Nanobody substitutions against a LysR family protein

The target is a bacterial regulatory helix-turn-helix protein of the LysR family, from Pseudomonadota.

Target sequence: MADSADIRFLLVIQDSGSLTAASRKLGLSPSAVTQRLQQLEKKLATRLVDRTARTLRFTEEGQLLCRRGADLIQQFDALFEHVRHRRGRLTHVLA

Starting nanobody, numbered sequentially along the chain: QVQLQESGGGLVQPGGSLRLSCAASGTSSYNFYMGWYRQAPGKERELVASIIGSWYVKYAESVEGRFTISRDNVKNTLYLQMNSLKPEDTAMYYCRDRETGSWGQGTQVTVSS

Structure prediction before any mutation:
């Protein structure tokens, strides 16, 4: 199943503007980026990136996943930061 | 391993503006997911703004509309533009690489008349 690493992968592609630029940021070969993208699309049974254009273009589904995925990553991290802050408050109060 | 150094803090009157900078060094890693935090005396450190890539920003409700997070990937620098500052914005401000968990040392912002 897809996970947060898959979302991050897609977001790096979008931010980079090309699969070649993304490959450099990810530390992967361009072919490895393409293969991983294809595997993600297979897992989701949908196309996320349109490879027919000269420039990188995200499908509507790809754009939705990026927007909501970025929101989920930020909310997920906020949850864990909130838990850590509550523990810190309890320790401070008890000391 | 990322080293972060904040700058641009200072004393400012209410309604004033400051621009904080966070220079990232000591690594070739892509600082994809960054945030600004603040901590007032006696309070918990709180997230003020975060950015994923160049496009996906979020703000704490208390600062939305007044603060703007941005980055310069050429200089490898994160910014926080703070406008319409209020006394309750007084705090030590920290940048953080949210992927590695690394923190800067902080820069003090004091808003007082």
């Amino acid at each position: 199943m897809a996970d947060s690493a898959d979302i991050r992968f897609l977001l790096v592609i979008q931010d980079s503007g090309s699969l070649t630029a993304a490959s450099r940021k990810l530390g992967l070969s361009p072919s490895a980026v393409t293969q991983r993208l294809q595997q993600l699309e297979k897992k989701l049974a949908t196309r996320l990136v349109d490879r027919t254009a000269r420039t990188l273009r995200f499908t509507e589904e790809g754009q939705l996943l990026c927007r909501r995925g970025a929101d989920l990553i930020q909310q997920f991290d906020a949850l864990f930061e909130h838990v850590r802050h509550r523990r810190g408050r309890l320790t401070h109060v008890l000391a | 391993q990322v080293q972060l150094q904040e700058s641009g803090g200072g004393l400012v009157q209410p309604g004033g503006s400051l621009r904080l900078s966070c220079a990232a060094s000591g690594t070739s890693s892509y600082n994809f997911y960054m945030g600004w935090y603040r901590q007032a005396p006696g309070k918990e450190r709180e997230l003020v703004a975060s950015i994923i890539g160049s496009w996906y920003v979020k703000y704490a409700e208390s600062v939305e509309g007044r603060f703007t997070i941005s980055r310069d990937n050429v200089k490898n620098t994160l910014y926080l533009q703070m406008n319409s500052l209020k006394p309750e914005d007084t705090a030590m401000y920290y940048c953080r690489d949210r992927e590695t968990g690394s923190w800067g040392q902080g820069t003090q912002v004091t808003v007082s008349s």

All structures and binding changes here are computed predictions, not measurements.

1. The predicted effect of S28G/V57T/K58Y on binding, judged against the starting design, is an improvement. In CDR2, K58 gives up a salt bridge to target D71, while the tyrosine lies against target Q74, Q75 and A78. Binder L47 also reaches A78. A broad ring may suit this helical surface better than a charge, though the three substitutions share the credit. Position 28 has no stable contact, and 57 only grazes target Q74. This variant becomes the baseline.

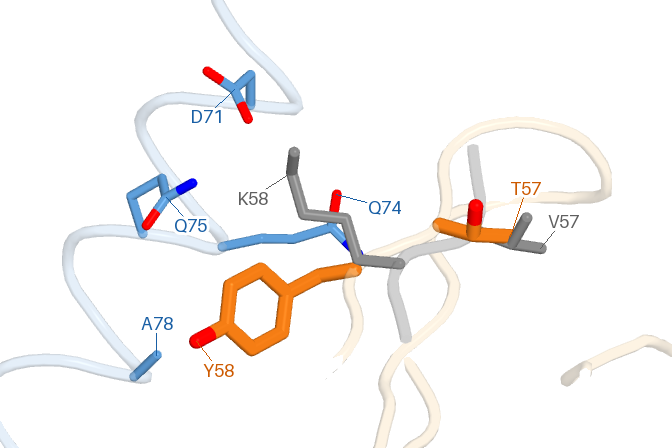
K58Y and V57T near target D71, Q74, Q75 and A78, with old side chains gray, new ones orange and target residues blue. Only one of the repeated predictions is pictured each time, with dashes for its possible hydrogen bonds; the text counts only contacts that most of the models share.

2. Per the model, S29A/W55S probably enhances recognition of the target. Neither CDR1 position 29 nor CDR2 position 55 holds a steady contact before or after, and binder S54 loses a backbone hydrogen bond to target D15. The contacts do not explain the gain. Both substitutions join the baseline.

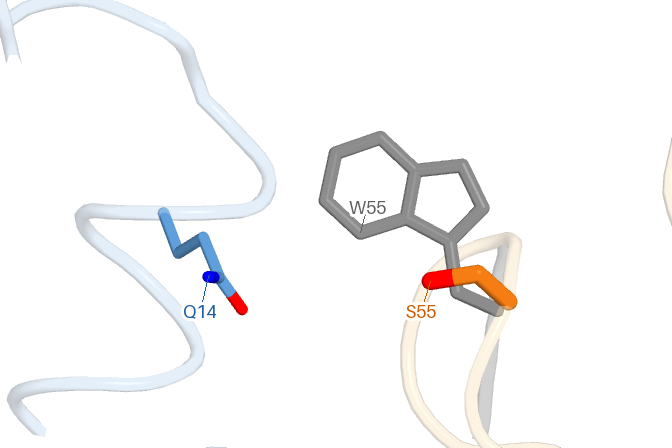
W55S with target Q14.

3. With E99T, the baseline is expected to be matched as a binder. This CDR3 glutamate forms a salt bridge with target R8, and threonine makes no lasting contact. The bridge seems dispensable, perhaps because water competes well for both charges. The baseline keeps E99.

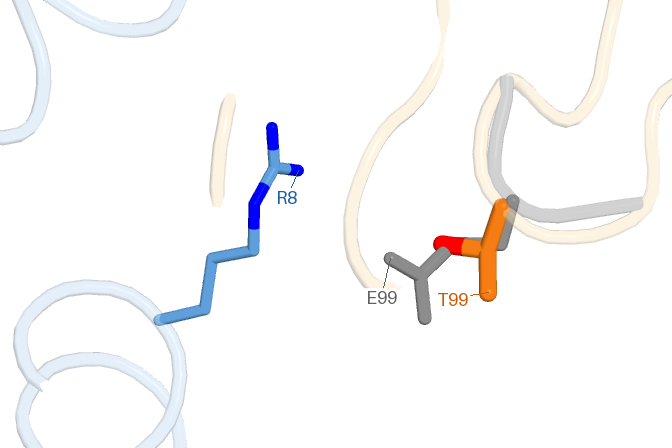
E99T with target R8.

4. The S50A/Y56F/R98A variant is predicted to engage the target less strongly than the baseline. In CDR2, A50 loses serine's hydrogen bonds to target Q74. F56 keeps tyrosine's packing but loses its hydrogen bonds to target Q14 and Q74. In CDR3, A98 drops the salt bridge to target E81. The lost polar contacts plausibly matter, but the pose also shifts, and no single substitution can be blamed.

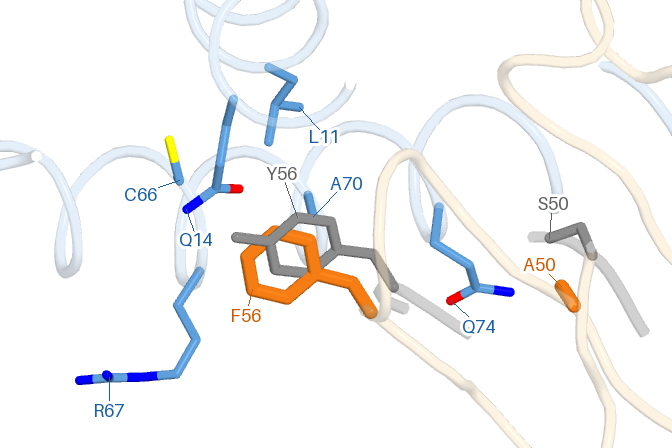
Y56F and S50A with target L11, Q14, C66, R67, A70 and Q74.

5. For Y56T, the computed effect is a reduction in binding. The binder's tyrosine rests against target L11, Q14, C66, R67 and A70, whereas threonine reaches only A70 and loses the hydrogen bonds to Q14 and Q74. New polar contacts to target D15 do not compensate, suggesting that this site needs a side chain large enough to span it.

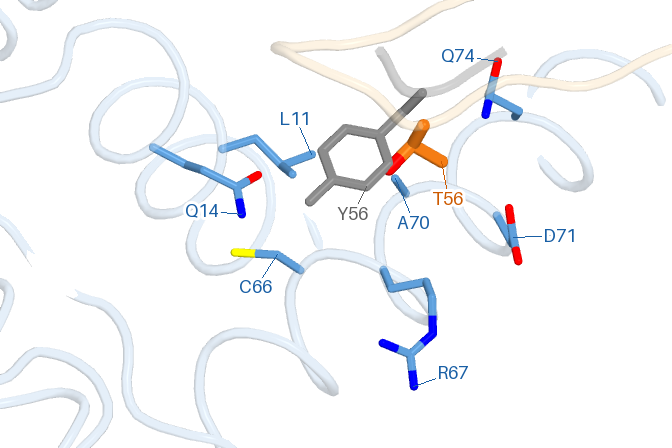
Y56T with target L11, Q14, C66, R67 and A70.

6. F32N probably impairs recognition, according to the model. In CDR1, F32 covers target L11, V12 and D15. Asparagine keeps V12 and hydrogen-bonds to target R8 and D15, but leaves L11. Covering the hydrophobic patch appears to be worth more than those new bonds.

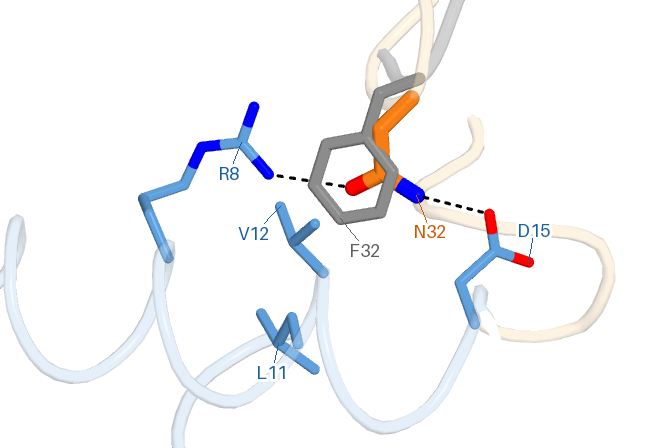
F32N with target R8, L11, V12 and D15.

7. If F32R/S54Y goes in, the baseline is predicted to be by far the better binder. The model cannot place this variant reliably, so there are no new contacts to read. Putting a charge against target L11 and V12 could be costly, as could adding bulk where binder S54 just brushes target D15.

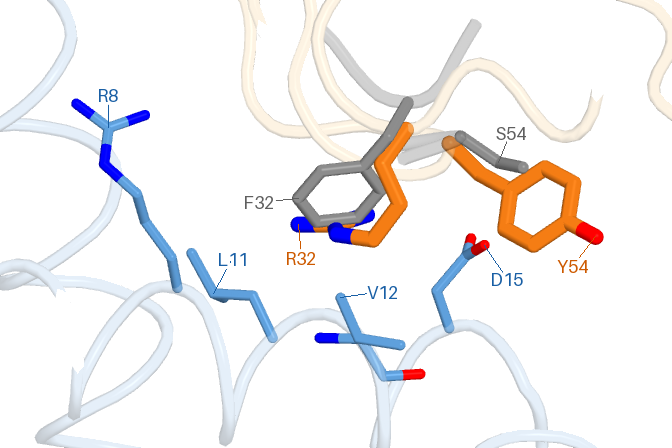
F32R and S54Y with target R8, L11, V12 and D15.

8. The Y30F/I51L variant binds less strongly than the baseline in the model. Y30 in CDR1 lies against target V12 and K25 and hydrogen-bonds to D15, while phenylalanine only skims K25. The hydroxyl may anchor the ring. However, L51 in CDR2 also loses a faint contact with target Q74, and binder Y33 and I52 stop packing there, so the cause is not isolated.

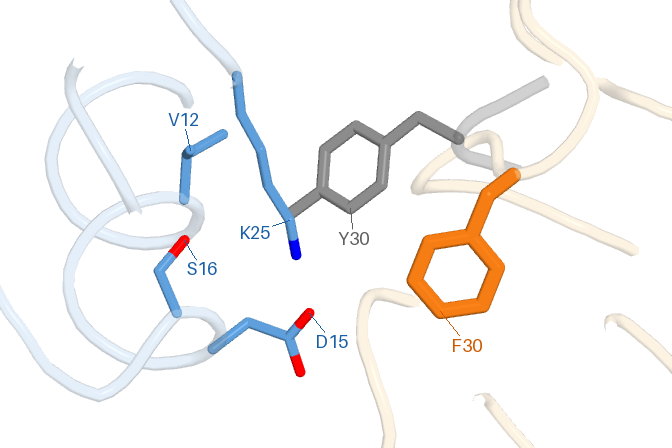
Y30F with target V12, D15, S16 and K25.

9. Y30D/Y56N/R98Y brings a large reduction in predicted binding. D30 has no stable contact, and its charge may be unwelcome near target D15. N56 keeps only target A70 and the backbone hydrogen bond to Q74, and Y98 cannot replace the salt bridge to target E81. Three parts of the interface thin out at once.

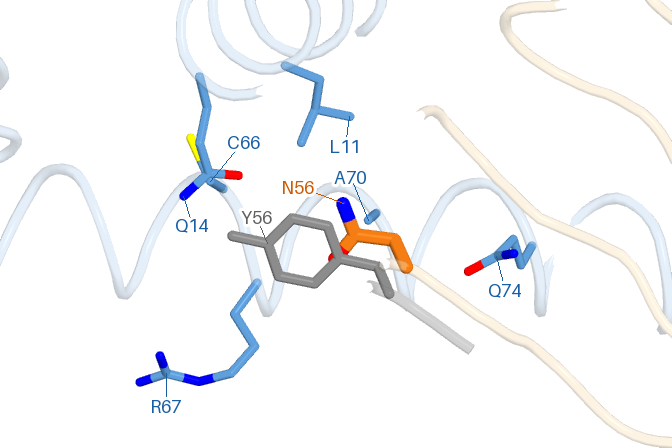
Y56N with target L11, Q14, C66, R67, A70 and Q74.

10. By the model's estimate, Y30P/I52M/Y56W probably weakens recognition. P30 loses all of tyrosine's contacts. In CDR2, M52 keeps isoleucine's packing on target A70, I73 and Q74 and adds L11. W56 picks up target D15 but loses C66, R67 and the hydrogen bond to Q14. The larger ring seems to fit differently, though the loss at position 30 could also account for the result.

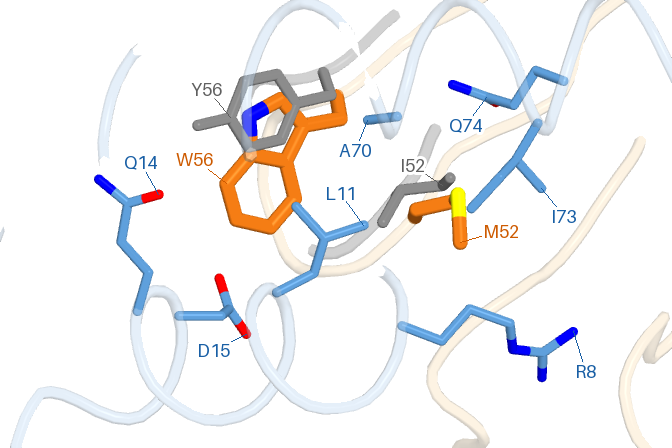
Y56W and I52M with target L11, Q14, D15, A70, I73 and Q74.

11. With Y56F/Y58D, the baseline is expected to remain much the better binder. F56 retains its packing but cannot hydrogen-bond to target Q14. D58 hardly reaches target Q74 and leaves Q75 and A78, and binder L47 loses A78 too. An acid near target D71 may add repulsion, although neither substitution is tested alone.

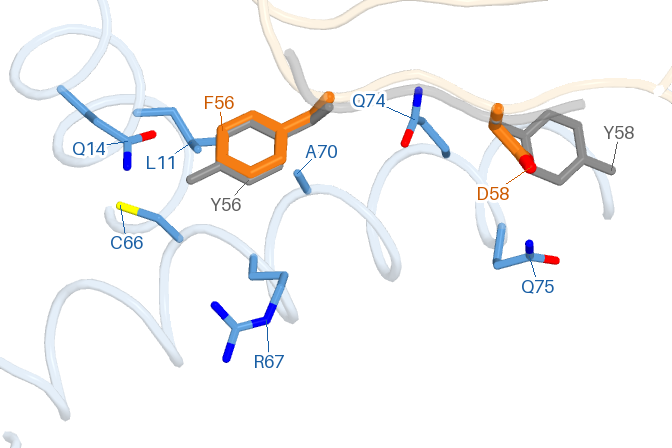
Y56F and Y58D with target L11, Q14, R67, A70, Q74 and Q75.

12. The N31L variant is predicted to engage the target more strongly than the baseline. Neither side chain at this CDR1 position makes a steady contact, but the surroundings change. Binder Y30 takes over from F32 in packing against target D15, and the binder's framework R71 gains a salt bridge to D15. Leucine may act indirectly by reshaping the loop. N31L joins the baseline.

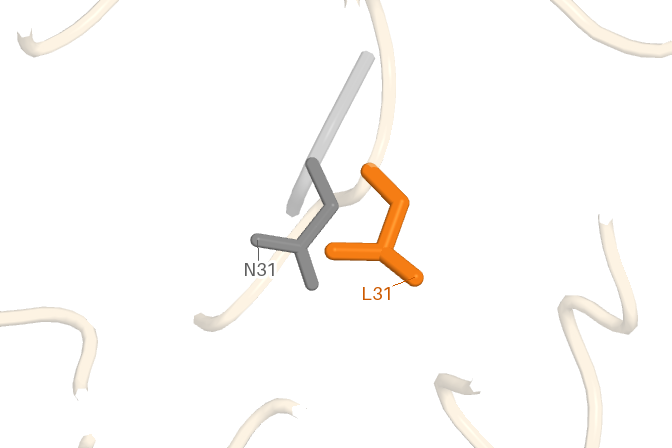
N31L, with no target residue close enough to be drawn.

13. The modelled effect of F32Y/R98L is a large drop in binding. Y32 covers target L11 and V12 as phenylalanine does, while L98 loses the salt bridge to target E81. Binder Y37 also loses its hydrogen bond to E81, and Y30 stops packing on target D15. Weaker pairing with E81 is a plausible cause, but the added hydroxyl at 32 may contribute.

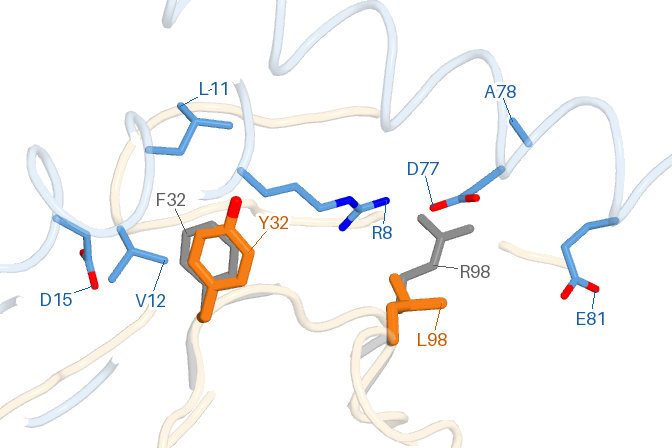
F32Y and R98L with target L11, V12, D15, D77 and E81.

14. Per the model, G53Y/Y56S probably impairs recognition severely. In CDR2, G53 only grazes target D15, whereas tyrosine covers L11, V12 and D15. It may crowd out CDR1, since binder F32 loses L11 and Y30 loses D15. S56 adds hydrogen bonds to target D71 and Q74, but its packing shrinks to A70.

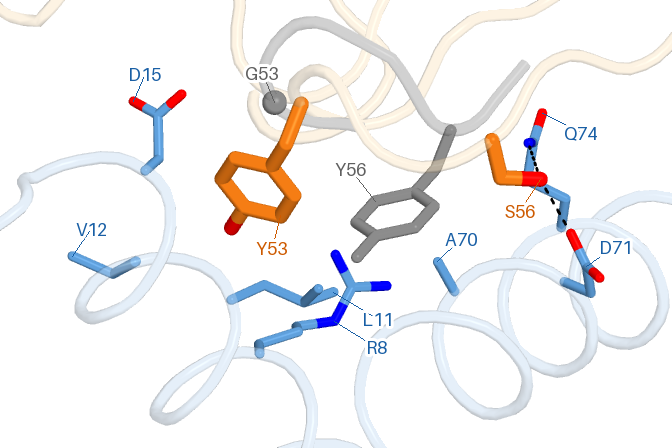
Y56S and G53Y with target L11, V12, D15, A70, D71 and Q74.

15. If A29Q/F32M/Y56S goes ahead, the baseline is predicted to outperform it by a wide margin. Q29 loses alanine's slight touch on target K25, and M32 preserves the contacts with target L11 and V12. S56 again bonds to target D71 while abandoning L11, Q14, C66 and R67. The missing ring at 56 is the likeliest cause, though it is not isolated here.

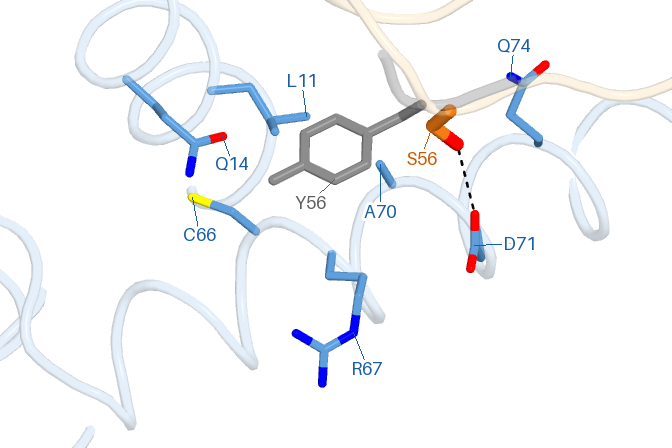
Y56S with target L11, Q14, C66, R67, A70 and D71.

16. The Y56M variant engages the target far less strongly than the baseline in the prediction. Methionine reaches only target R67 and A70 and makes neither of tyrosine's hydrogen bonds. Binder Y58 also slips off target Q75 and A78. A flexible hydrophobic chain apparently cannot stand in for a rigid ring with a polar tip.

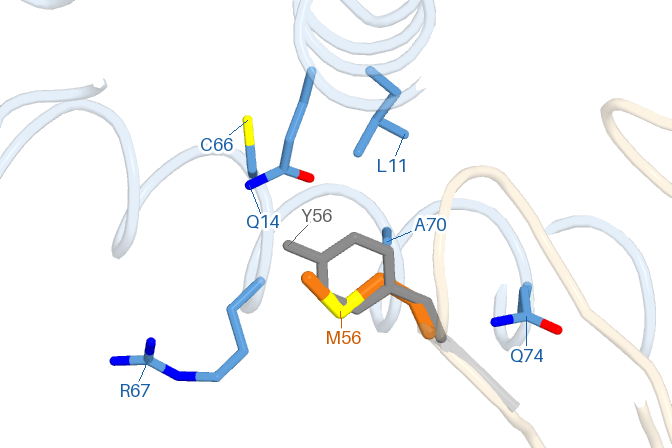
Y56M with target L11, Q14, C66, R67, A70 and Q74.

The best design overall is variant 12, which carries S28G/S29A/N31L/W55S/V57T/K58Y and is predicted to bind far better than the start, with a confidently modelled interface.

Final sequence: QVQLQESGGGLVQPGGSLRLSCAASGTGAYLFYMGWYRQAPGKERELVASIIGSSYTYYAESVEGRFTISRDNVKNTLYLQMNSLKPEDTAMYYCRDRETGSWGQGTQVTVSS

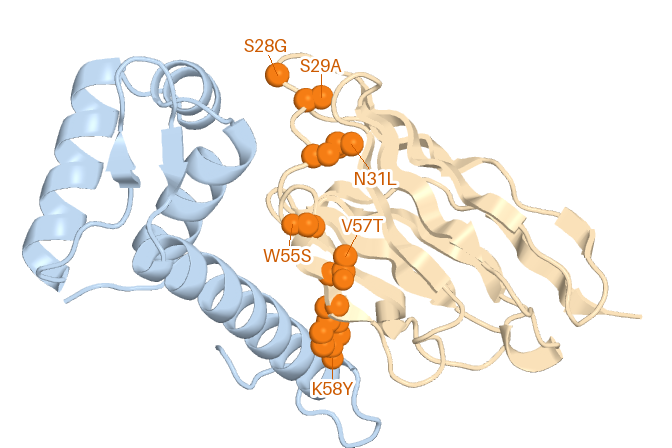
The final complex, with the target pale blue, the binder pale orange and side chains that differ from the start as orange spheres.

For this target, the predictions favor aromatic side chains across its helices, supported by polar contacts to its acidic residues. The clearest preference is tyrosine at binder 56, spanning target L11, Q14, C66, R67 and A70 and hydrogen-bonding to Q14. Every variant that replaces it fares worse. Binder 32 favors a hydrophobic side chain such as phenylalanine over target L11 and V12, and leucine beats asparagine at 31, apparently indirectly.

Evidence from combined substitutions supports keeping binder Y30 at target D15, Y58 along target Q74, Q75 and A78, and R98 paired with target E81. Binder S50 and I52 also hold target Q74, while Y33, Y37 and R96 meet target D77 or E81, though those last three are never varied. The salt bridge from binder E99 looks optional. The predictions argue against small or flexible residues at 56 and asparagine at 32 and, less certainly, against a charge at 32, acids at 30 or 58, and bulk at 53 or 54.